Biochemist: What are we starting from?

Structural biologist: The target is a CENP-V/GFA domain-containing protein, or possibly one domain of it, and the binder is a 68-residue minibinder. All the structures and binding outcomes here are computed rather than measured.

Target sequence: MADSNPKVTCQCGAVSFHASRPKPLAKYVCHCSECRKQSSSAFGTSAIFPAKGMWPLPDDVRSKLGVWTRISDKGTTLECYFCNECGVRVLHRPLLPDGTPKPTLTVKGGALEGFTLEGARHIWTKSAVMPVPEGSWPESPEGSDVELVEE

Starting binder: GSDDEDERKEEMREMLEELLEVLEEELEEEADEMSDDERAYIERQIKRIRDIIAGGLNEEDVIDFFDI

Folding the sequences together gives this model.
């Protein structure tokens, strides 16, 4: 049952583990400059999963991951996990300012088998370097939505 | 339009309710092995999620909760 959940894998194959459920709770395409840097791409992609069933990672997986830690503007500590061998960012783990973990993990979309952009919410779209698809569920830095025009 | 806003809020509600199910199931199924601190942590997260729903499903609060 859990072994049928999608895999999260790095580029070289050293890191491999199963997500906590068959489908993420939510998917995002983030157009902010930080996510472009994190992904070395036009945008970052994220799939949100419950931490229960994924965390802690098995020891043999955890030993293959490095972590880079940053503090967000809101005081959240973000643990950014990457494969020690090939460098691929696979997982982010957010902690509240008091060090308490949040109940979810963010899997980077490119590392998640079966990931698609269908239903993904686009956020920080004013920084986008591409047209944001019409009909998506976008969000901007000001928190405004893109209004859809229907026939 | 207002129909698009209603659909967006319904999707956020479904997402948050799925997470609530996971947390509530954890409380029920693992209570005997759970420390007081672990139980309090889960109860706090359930309350945070319910407050977002009761507050009208503001998208900024949902995004902040997940820390995308």

Biochemist: How does the binder sit?

Structural biologist: It has three helices. Helix 1 runs past target W137, L25 and P50, forming salt bridges to target R121, R21 and K52. Helix 2 meets the target loop from T100 to P103. Helix 3 and the tail reach strand residues of the target, including Y28, I48 and T104.

Biochemist: What happens with E30A, R48Y and D67W?

Structural biologist: Predicted binding is essentially unchanged, so we keep the starting design. In the tail, W67 lies against target R70, S72, T76 and L78. However, A30 gives up the salt bridge to target K52, Y48 leaves target L96, and binder D64 loses its bridge to target K74. Gains and losses may cancel.

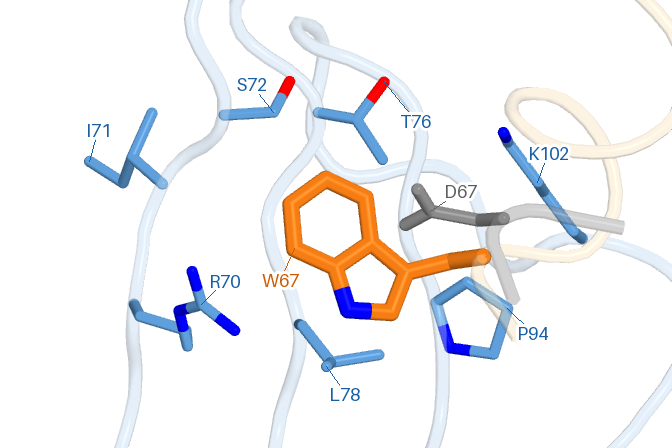
D67W near target R70, S72, T76 and L78, with the old side chain gray, the new one orange and target residues blue. Each close-up shows one of several predicted models, with close polar atoms joined by dashes; only those that persist from model to model count as bonds in the text.

Biochemist: And V22F in helix 1, with F66Y and I68V at the C-terminal end?

Structural biologist: That variant is a poorer predicted binder and is dropped. Binder V22 originally rests on target P50 and K52, F66 on target I48 and T104, and I68 on target Y28, I48 and I123. The variant has no reliable placement, so crowding by the larger side chains is only a guess.

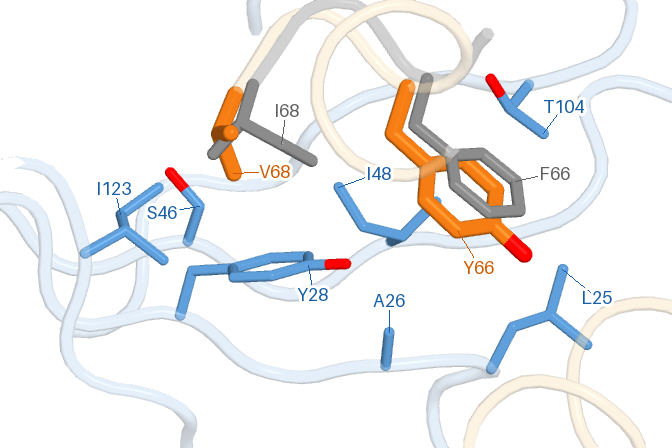
I68V and F66Y with target Y28, I48, T104 and I123.

Biochemist: Suppose I68V is paired with F66L.

Structural biologist: Predicted binding is improved, and this becomes the working design. V68 keeps the isoleucine's partners, while L66 trades target I48 and T104 for Y28. Binder I63 also picks up target P138. Leucine may fit this hydrophobic strand surface more easily than a rigid ring, though neither mutation is tested alone.

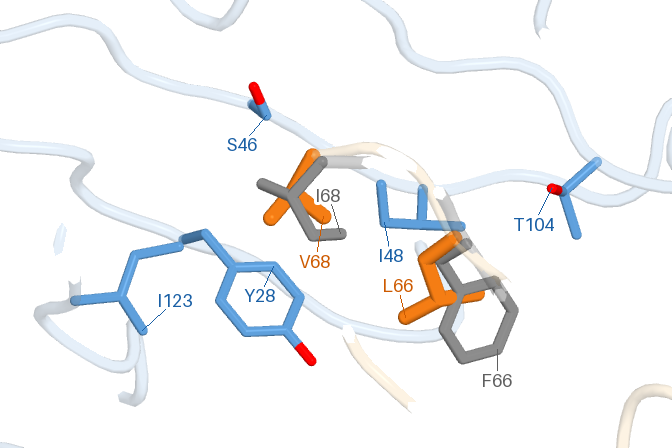
I68V and F66L beside target Y28, I48 and I123.

Biochemist: What about Y41F in helix 2, together with L66W?

Structural biologist: Predicted affinity falls sharply, and we keep neither. No dependable pose emerges. Phenylalanine lacks the hydroxyl that lets binder Y41 hydrogen-bond to the target backbone at P101, and tryptophan may be too bulky beside target Y28. Either could be responsible.

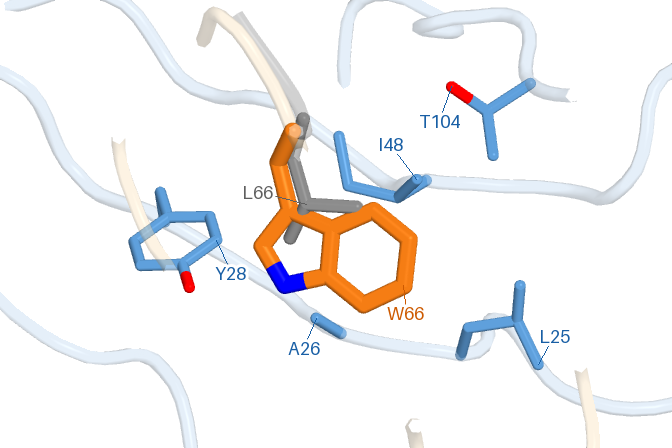
L66W with target L25, Y28, I48 and T104.

Biochemist: How do E60I and L66E fare in helix 3?

Structural biologist: The pair is computed to be strongly unfavorable and is discarded. I60 removes a like-charge approach to target E142 but makes no lasting contact. The binder shifts, and E66 leaves target Y28 to hydrogen-bond around target R70, S72 and D73, close to the negative charge of D73. Those polar contacts seem a poor exchange for hydrophobic packing.

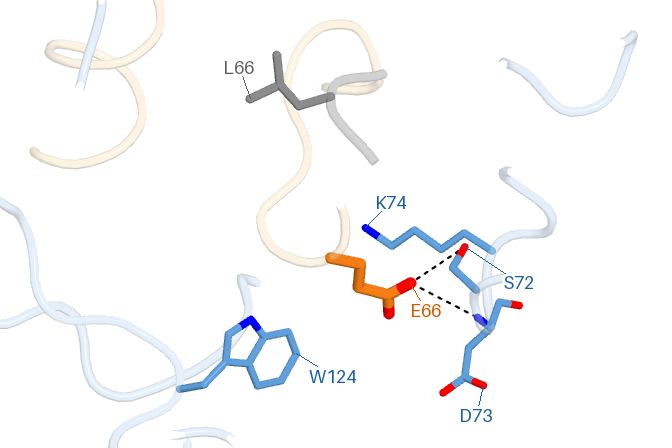
L66E near target S72, D73 and K74, with the old binder laid onto the new pose.

Biochemist: What do R8H and E26K do in helix 1?

Structural biologist: The variant is predicted to bind much worse, so the working design stands. H8 moves from target R121 to R21 and L25. K26 leaves target K52 for a salt bridge with target D98, and binder E30 loses its bridge to K52 too. Reversing a charge beside that lysine plausibly hurts, but H8 may contribute.

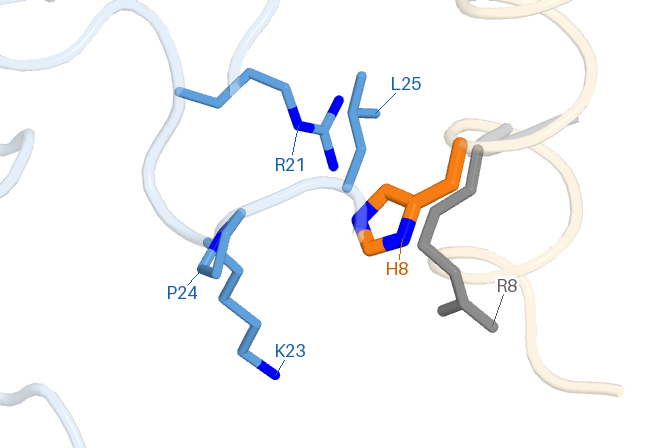
R8H near target R21 and L25, with the old binder laid onto the new pose.

Biochemist: Take S2L and E14R in helix 1, plus E38R in helix 2.

Structural biologist: Predicted affinity rises, and all three enter the working design. The contacts don't explain it: none of the old residues steadily touches the target, and among the new ones only R38 grazes target K52. The very acidic binder does become less negative, which might matter.

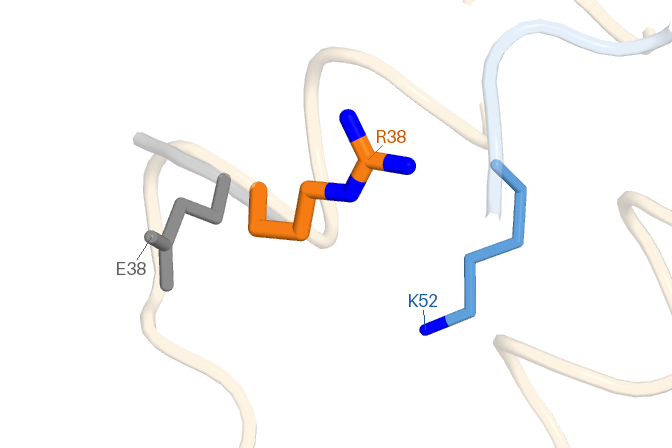
E38R and target K52.

Biochemist: What comes of Q45Y in helix 2 and V68Y in the tail?

Structural biologist: This is a far poorer predicted binder, and we pass it over. Y45 stays on target P103, as the glutamine does. Y68 abandons target Y28 for C30, C32, C35 and W124, while helix 1 loses contacts with target P50 and K52. The large terminal ring may be accommodated at the expense of packing elsewhere.

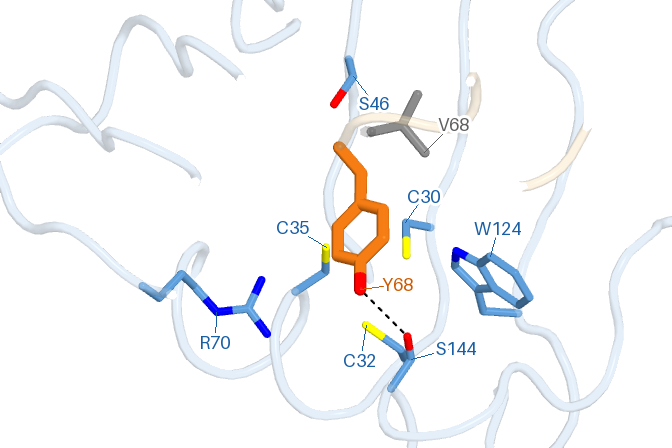
V68Y with target C30, C32, C35 and W124.

Biochemist: And E26Q with I63F and D64E?

Structural biologist: Predicted binding is greatly reduced, so none is retained. Q26 still touches target K52 but cannot form a salt bridge, and binder E30 loses its bridge as well. In helix 3, E64 keeps a backbone hydrogen bond to target K102 but misses target K74, and F63 exchanges target W124 and W137 for I123. The pose shifts, and the lost charge pairs are a plausible cause.

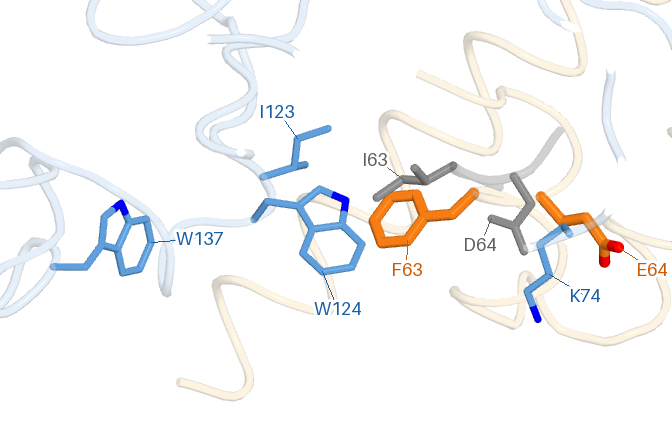
I63F and D64E with target K74, I123, W124 and W137.

Biochemist: How about I63L with D67M?

Structural biologist: Predicted affinity holds about level, and the working design stays. L63 sits against target Y28, I123 and W124, so another aliphatic residue seems acceptable there. M67 gives up a salt bridge to target K102 but adds packing on target T76 and L78, possibly an even trade.

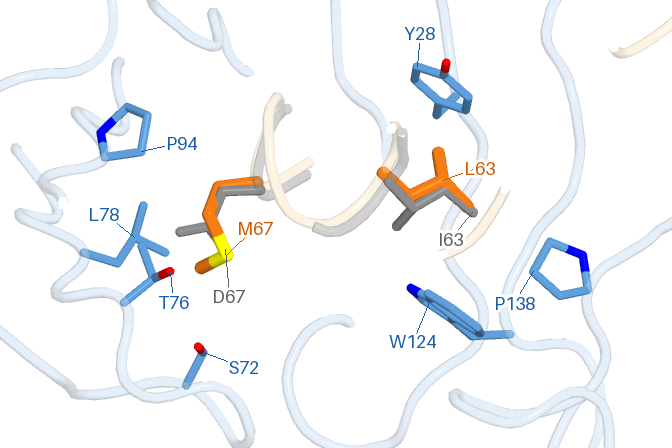
D67M and I63L among target Y28, T76, L78, P94 and W124.

Biochemist: What about E26V, Q45R and E59I, one in each helix?

Structural biologist: Together they are computed to be very unfavorable, and we leave them. The binder adopts a different pose. V26 loses target K52, R45 loses target P103, and I59 replaces a hydrogen bond to target W137 with packing on P138 and E139. Removing the acid at binder position 26 again accompanies a predicted loss, though always alongside other mutations.

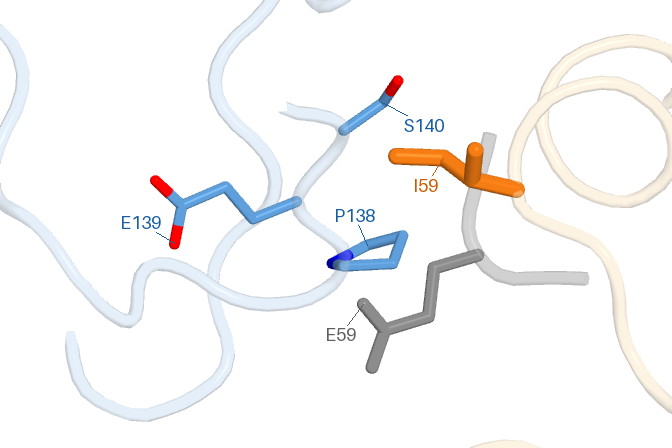
E59I near target P138, E139 and S140, with the old binder laid onto the new pose.

Biochemist: Consider E11K, E18N and Y41S.

Structural biologist: That variant is predicted to bind worse and is set aside. K11 and N18 forfeit salt bridges to target R121 and R21, respectively. S41 hydrogen-bonds to target T100 but lacks the tyrosine's bonds to the backbone of target P101 and K102. New salt bridges form to target K52 and D98 as the pose shifts, apparently without making up the difference.

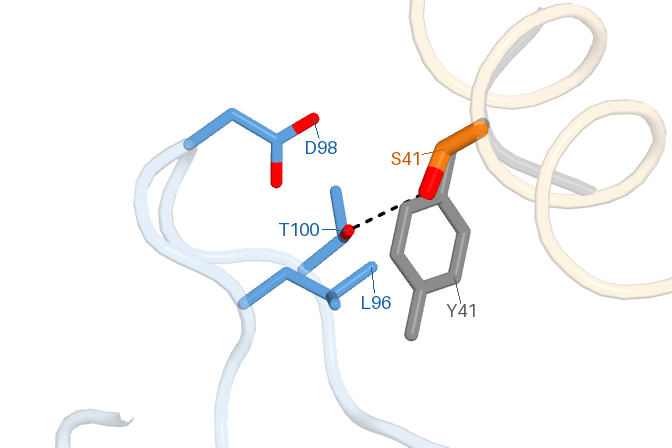
Y41S near target L96, D98 and T100, with the old binder laid onto the new pose.

Biochemist: And Y41I, accompanied by E5H in helix 1?

Structural biologist: Predicted affinity falls, so we keep the working design. Binder position 5 has no steady contact either way. I41 still lies against target T100 and P101, but its side chain cannot hydrogen-bond to their loop. The binder shifts and loses the bridge from its E26 to target K52. Packing alone may be insufficient at position 41.

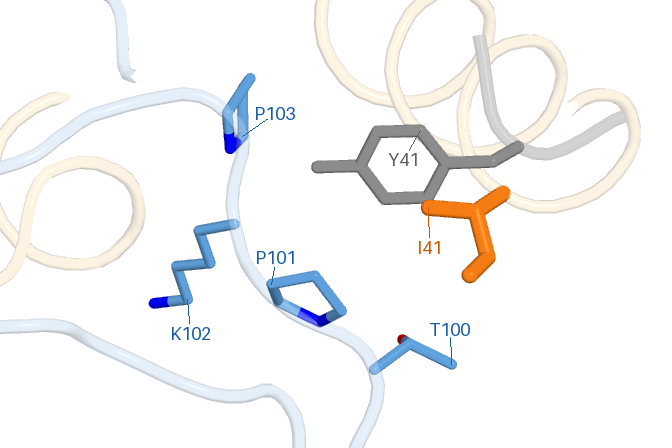
Y41I beside the target loop from T100 to P103.

Biochemist: What follows from N58F, I63P and D67P?

Structural biologist: Predicted binding is severely reduced, and the variant is dropped. It has no trustworthy pose. Binder N58 is a loop residue without steady target contact, but I63 normally rests on target W124 and W137, and D67 on target P94. Proline could disrupt helix 3 and restrict the tail.

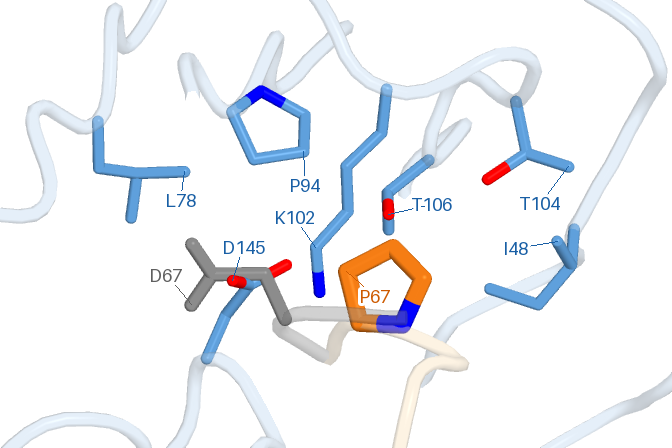
D67P with target L78, P94, K102 and T106.

Biochemist: What if N58F comes with L19P and R38M?

Structural biologist: This is a much poorer predicted binder, also discarded. Again its placement is uncertain. Binder L19 normally contacts target L25, P50 and T104, and proline would likely spoil both that packing and helix 1. R38 only brushes target K52. N58F is shared with the previous variant, so I can't blame the prolines alone.

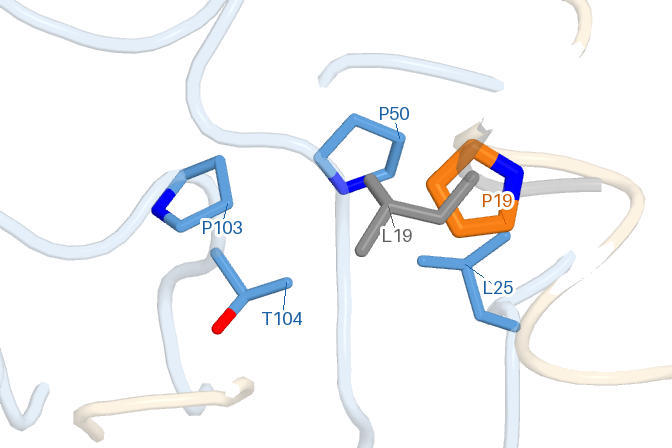
L19P near target L25, P50 and T104, with the variant laid onto the earlier design's pose.

Biochemist: How do E11F, M12H and D67G turn out?

Structural biologist: The variant is predicted to bind better and becomes the working design. F11 gives up the salt bridge to target R121 but nestles against target A26, Y28, R121 and W137, a surface suited to an aromatic ring. H12 packs against target Y28 and hydrogen-bonds to it, where methionine has no steady contact. G67 loses the bridge to target K102 and makes only glancing contacts. As the pose shifts, binder E59 takes over pairing with target R121, and binder D61 pairs with target K74. The mutations can't be credited separately.

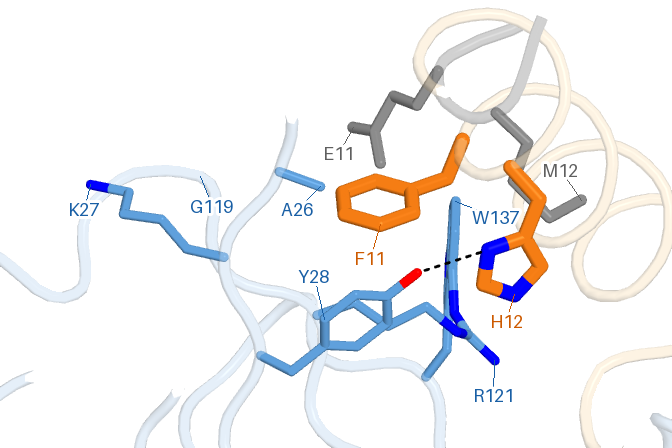
E11F and M12H with target A26, Y28, R121 and W137.

Biochemist: What about D4L and L19F in helix 1?

Structural biologist: Predicted binding is reduced, and neither is kept. L4 merely skims the target around W137. F19 retains target L25 and T104 and adds P50 and P103, but binder D64 loses its hydrogen bond to target S72. The larger ring may disturb the fit, though the contacts offer no clear explanation.

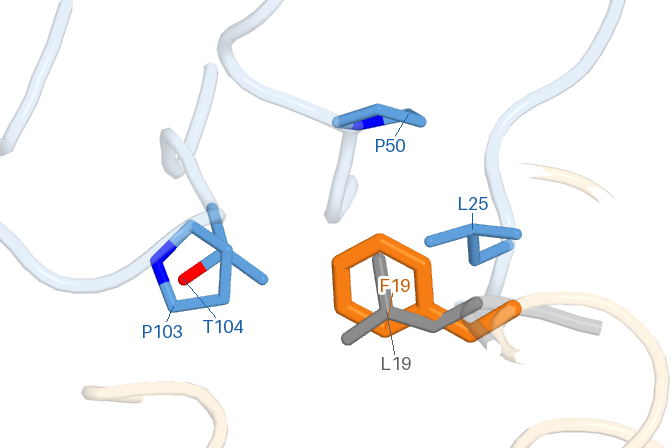
L19F among target L25, P50, P103 and T104.

Biochemist: And E7A with Y41W?

Structural biologist: Predicted binding is about the same, so the working design stays. A7 touches target W137 as the glutamate does. W41 lies along target P101, K102 and P103 and keeps the hydrogen bond to the P101 backbone. Like tyrosine, it combines a ring with a hydrogen-bond donor, which the phenylalanine, serine and isoleucine in the poorer variants do not.

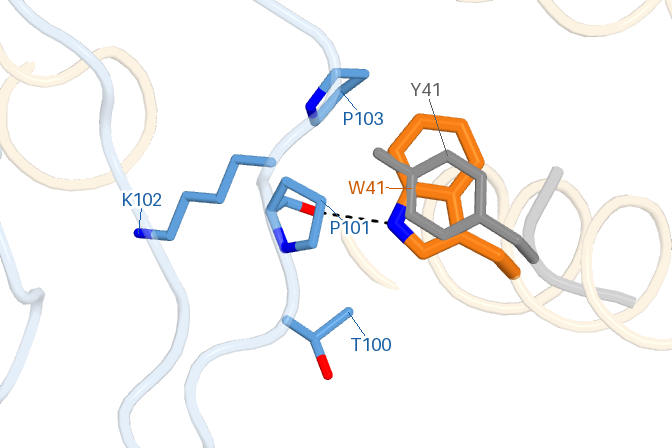
Y41W against the target loop from T100 to P103.

Biochemist: What do E7R, E59R and F65L give?

Structural biologist: They are computed to be unfavorable and are not carried forward. R7 leaves target W137, R59 cannot pair with the like-charged target R121, and L65 loses the phenylalanine's packing on target K102 and P103. The pose shifts, and binder H12 no longer packs against target Y28. Any of these losses could contribute.

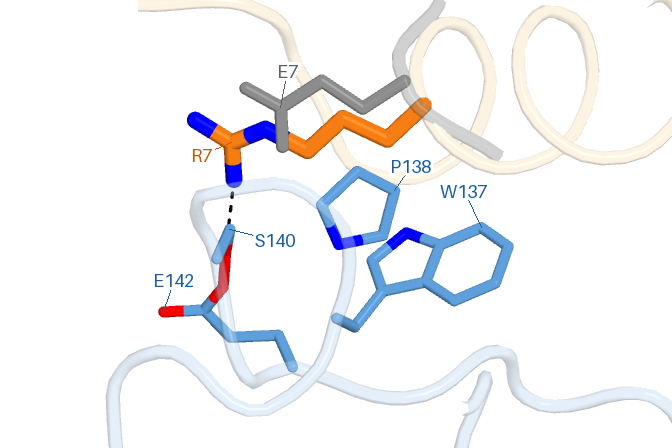
E7R near target W137, P138 and E142.

Biochemist: Which design is best overall?

Structural biologist: The one carrying S2L, E11F, M12H, E14R, E38R, F66L, D67G and I68V. It is predicted to bind far better than the start, and its interface is modelled with confidence.

Final binder: GLDDEDERKEFHRRMLEELLEVLEEELEEEADEMSDDRRAYIERQIKRIRDIIAGGLNEEDVIDFLGV

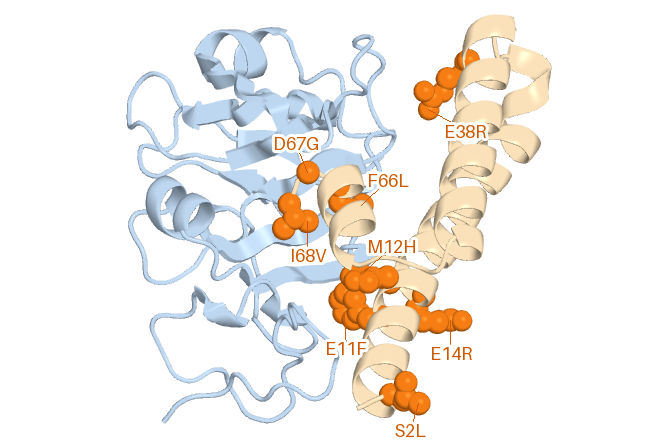
The final complex, with the target pale blue, the binder pale orange and side chains that differ from the start as orange spheres.

Biochemist: So what does this target want from a binder?

Structural biologist: With the caveat that mutations come in groups, the predictions favor covering the hydrophobic surface around target Y28. That means an aromatic ring at binder position 11, a hydrogen-bonding ring at 12, and modest aliphatic residues at 63, 66 and 68. Binder M15 and L19 cover target L25. The target loop around P101 appears to suit tyrosine or tryptophan at binder position 41, with F65 packing nearby.

Around that core, the predictions favor acids facing the target's basic residues: binder E18 by R21, E26 and E30 by K52, E59 by R121, and D61 and D64 by K74. Binder position 67 appears tolerant, with glycine in the best design. They argue against prolines in the helices, bulky rings at binder positions 19, 66 or 68, a charge at 66, and removing the acid at 26 or 59.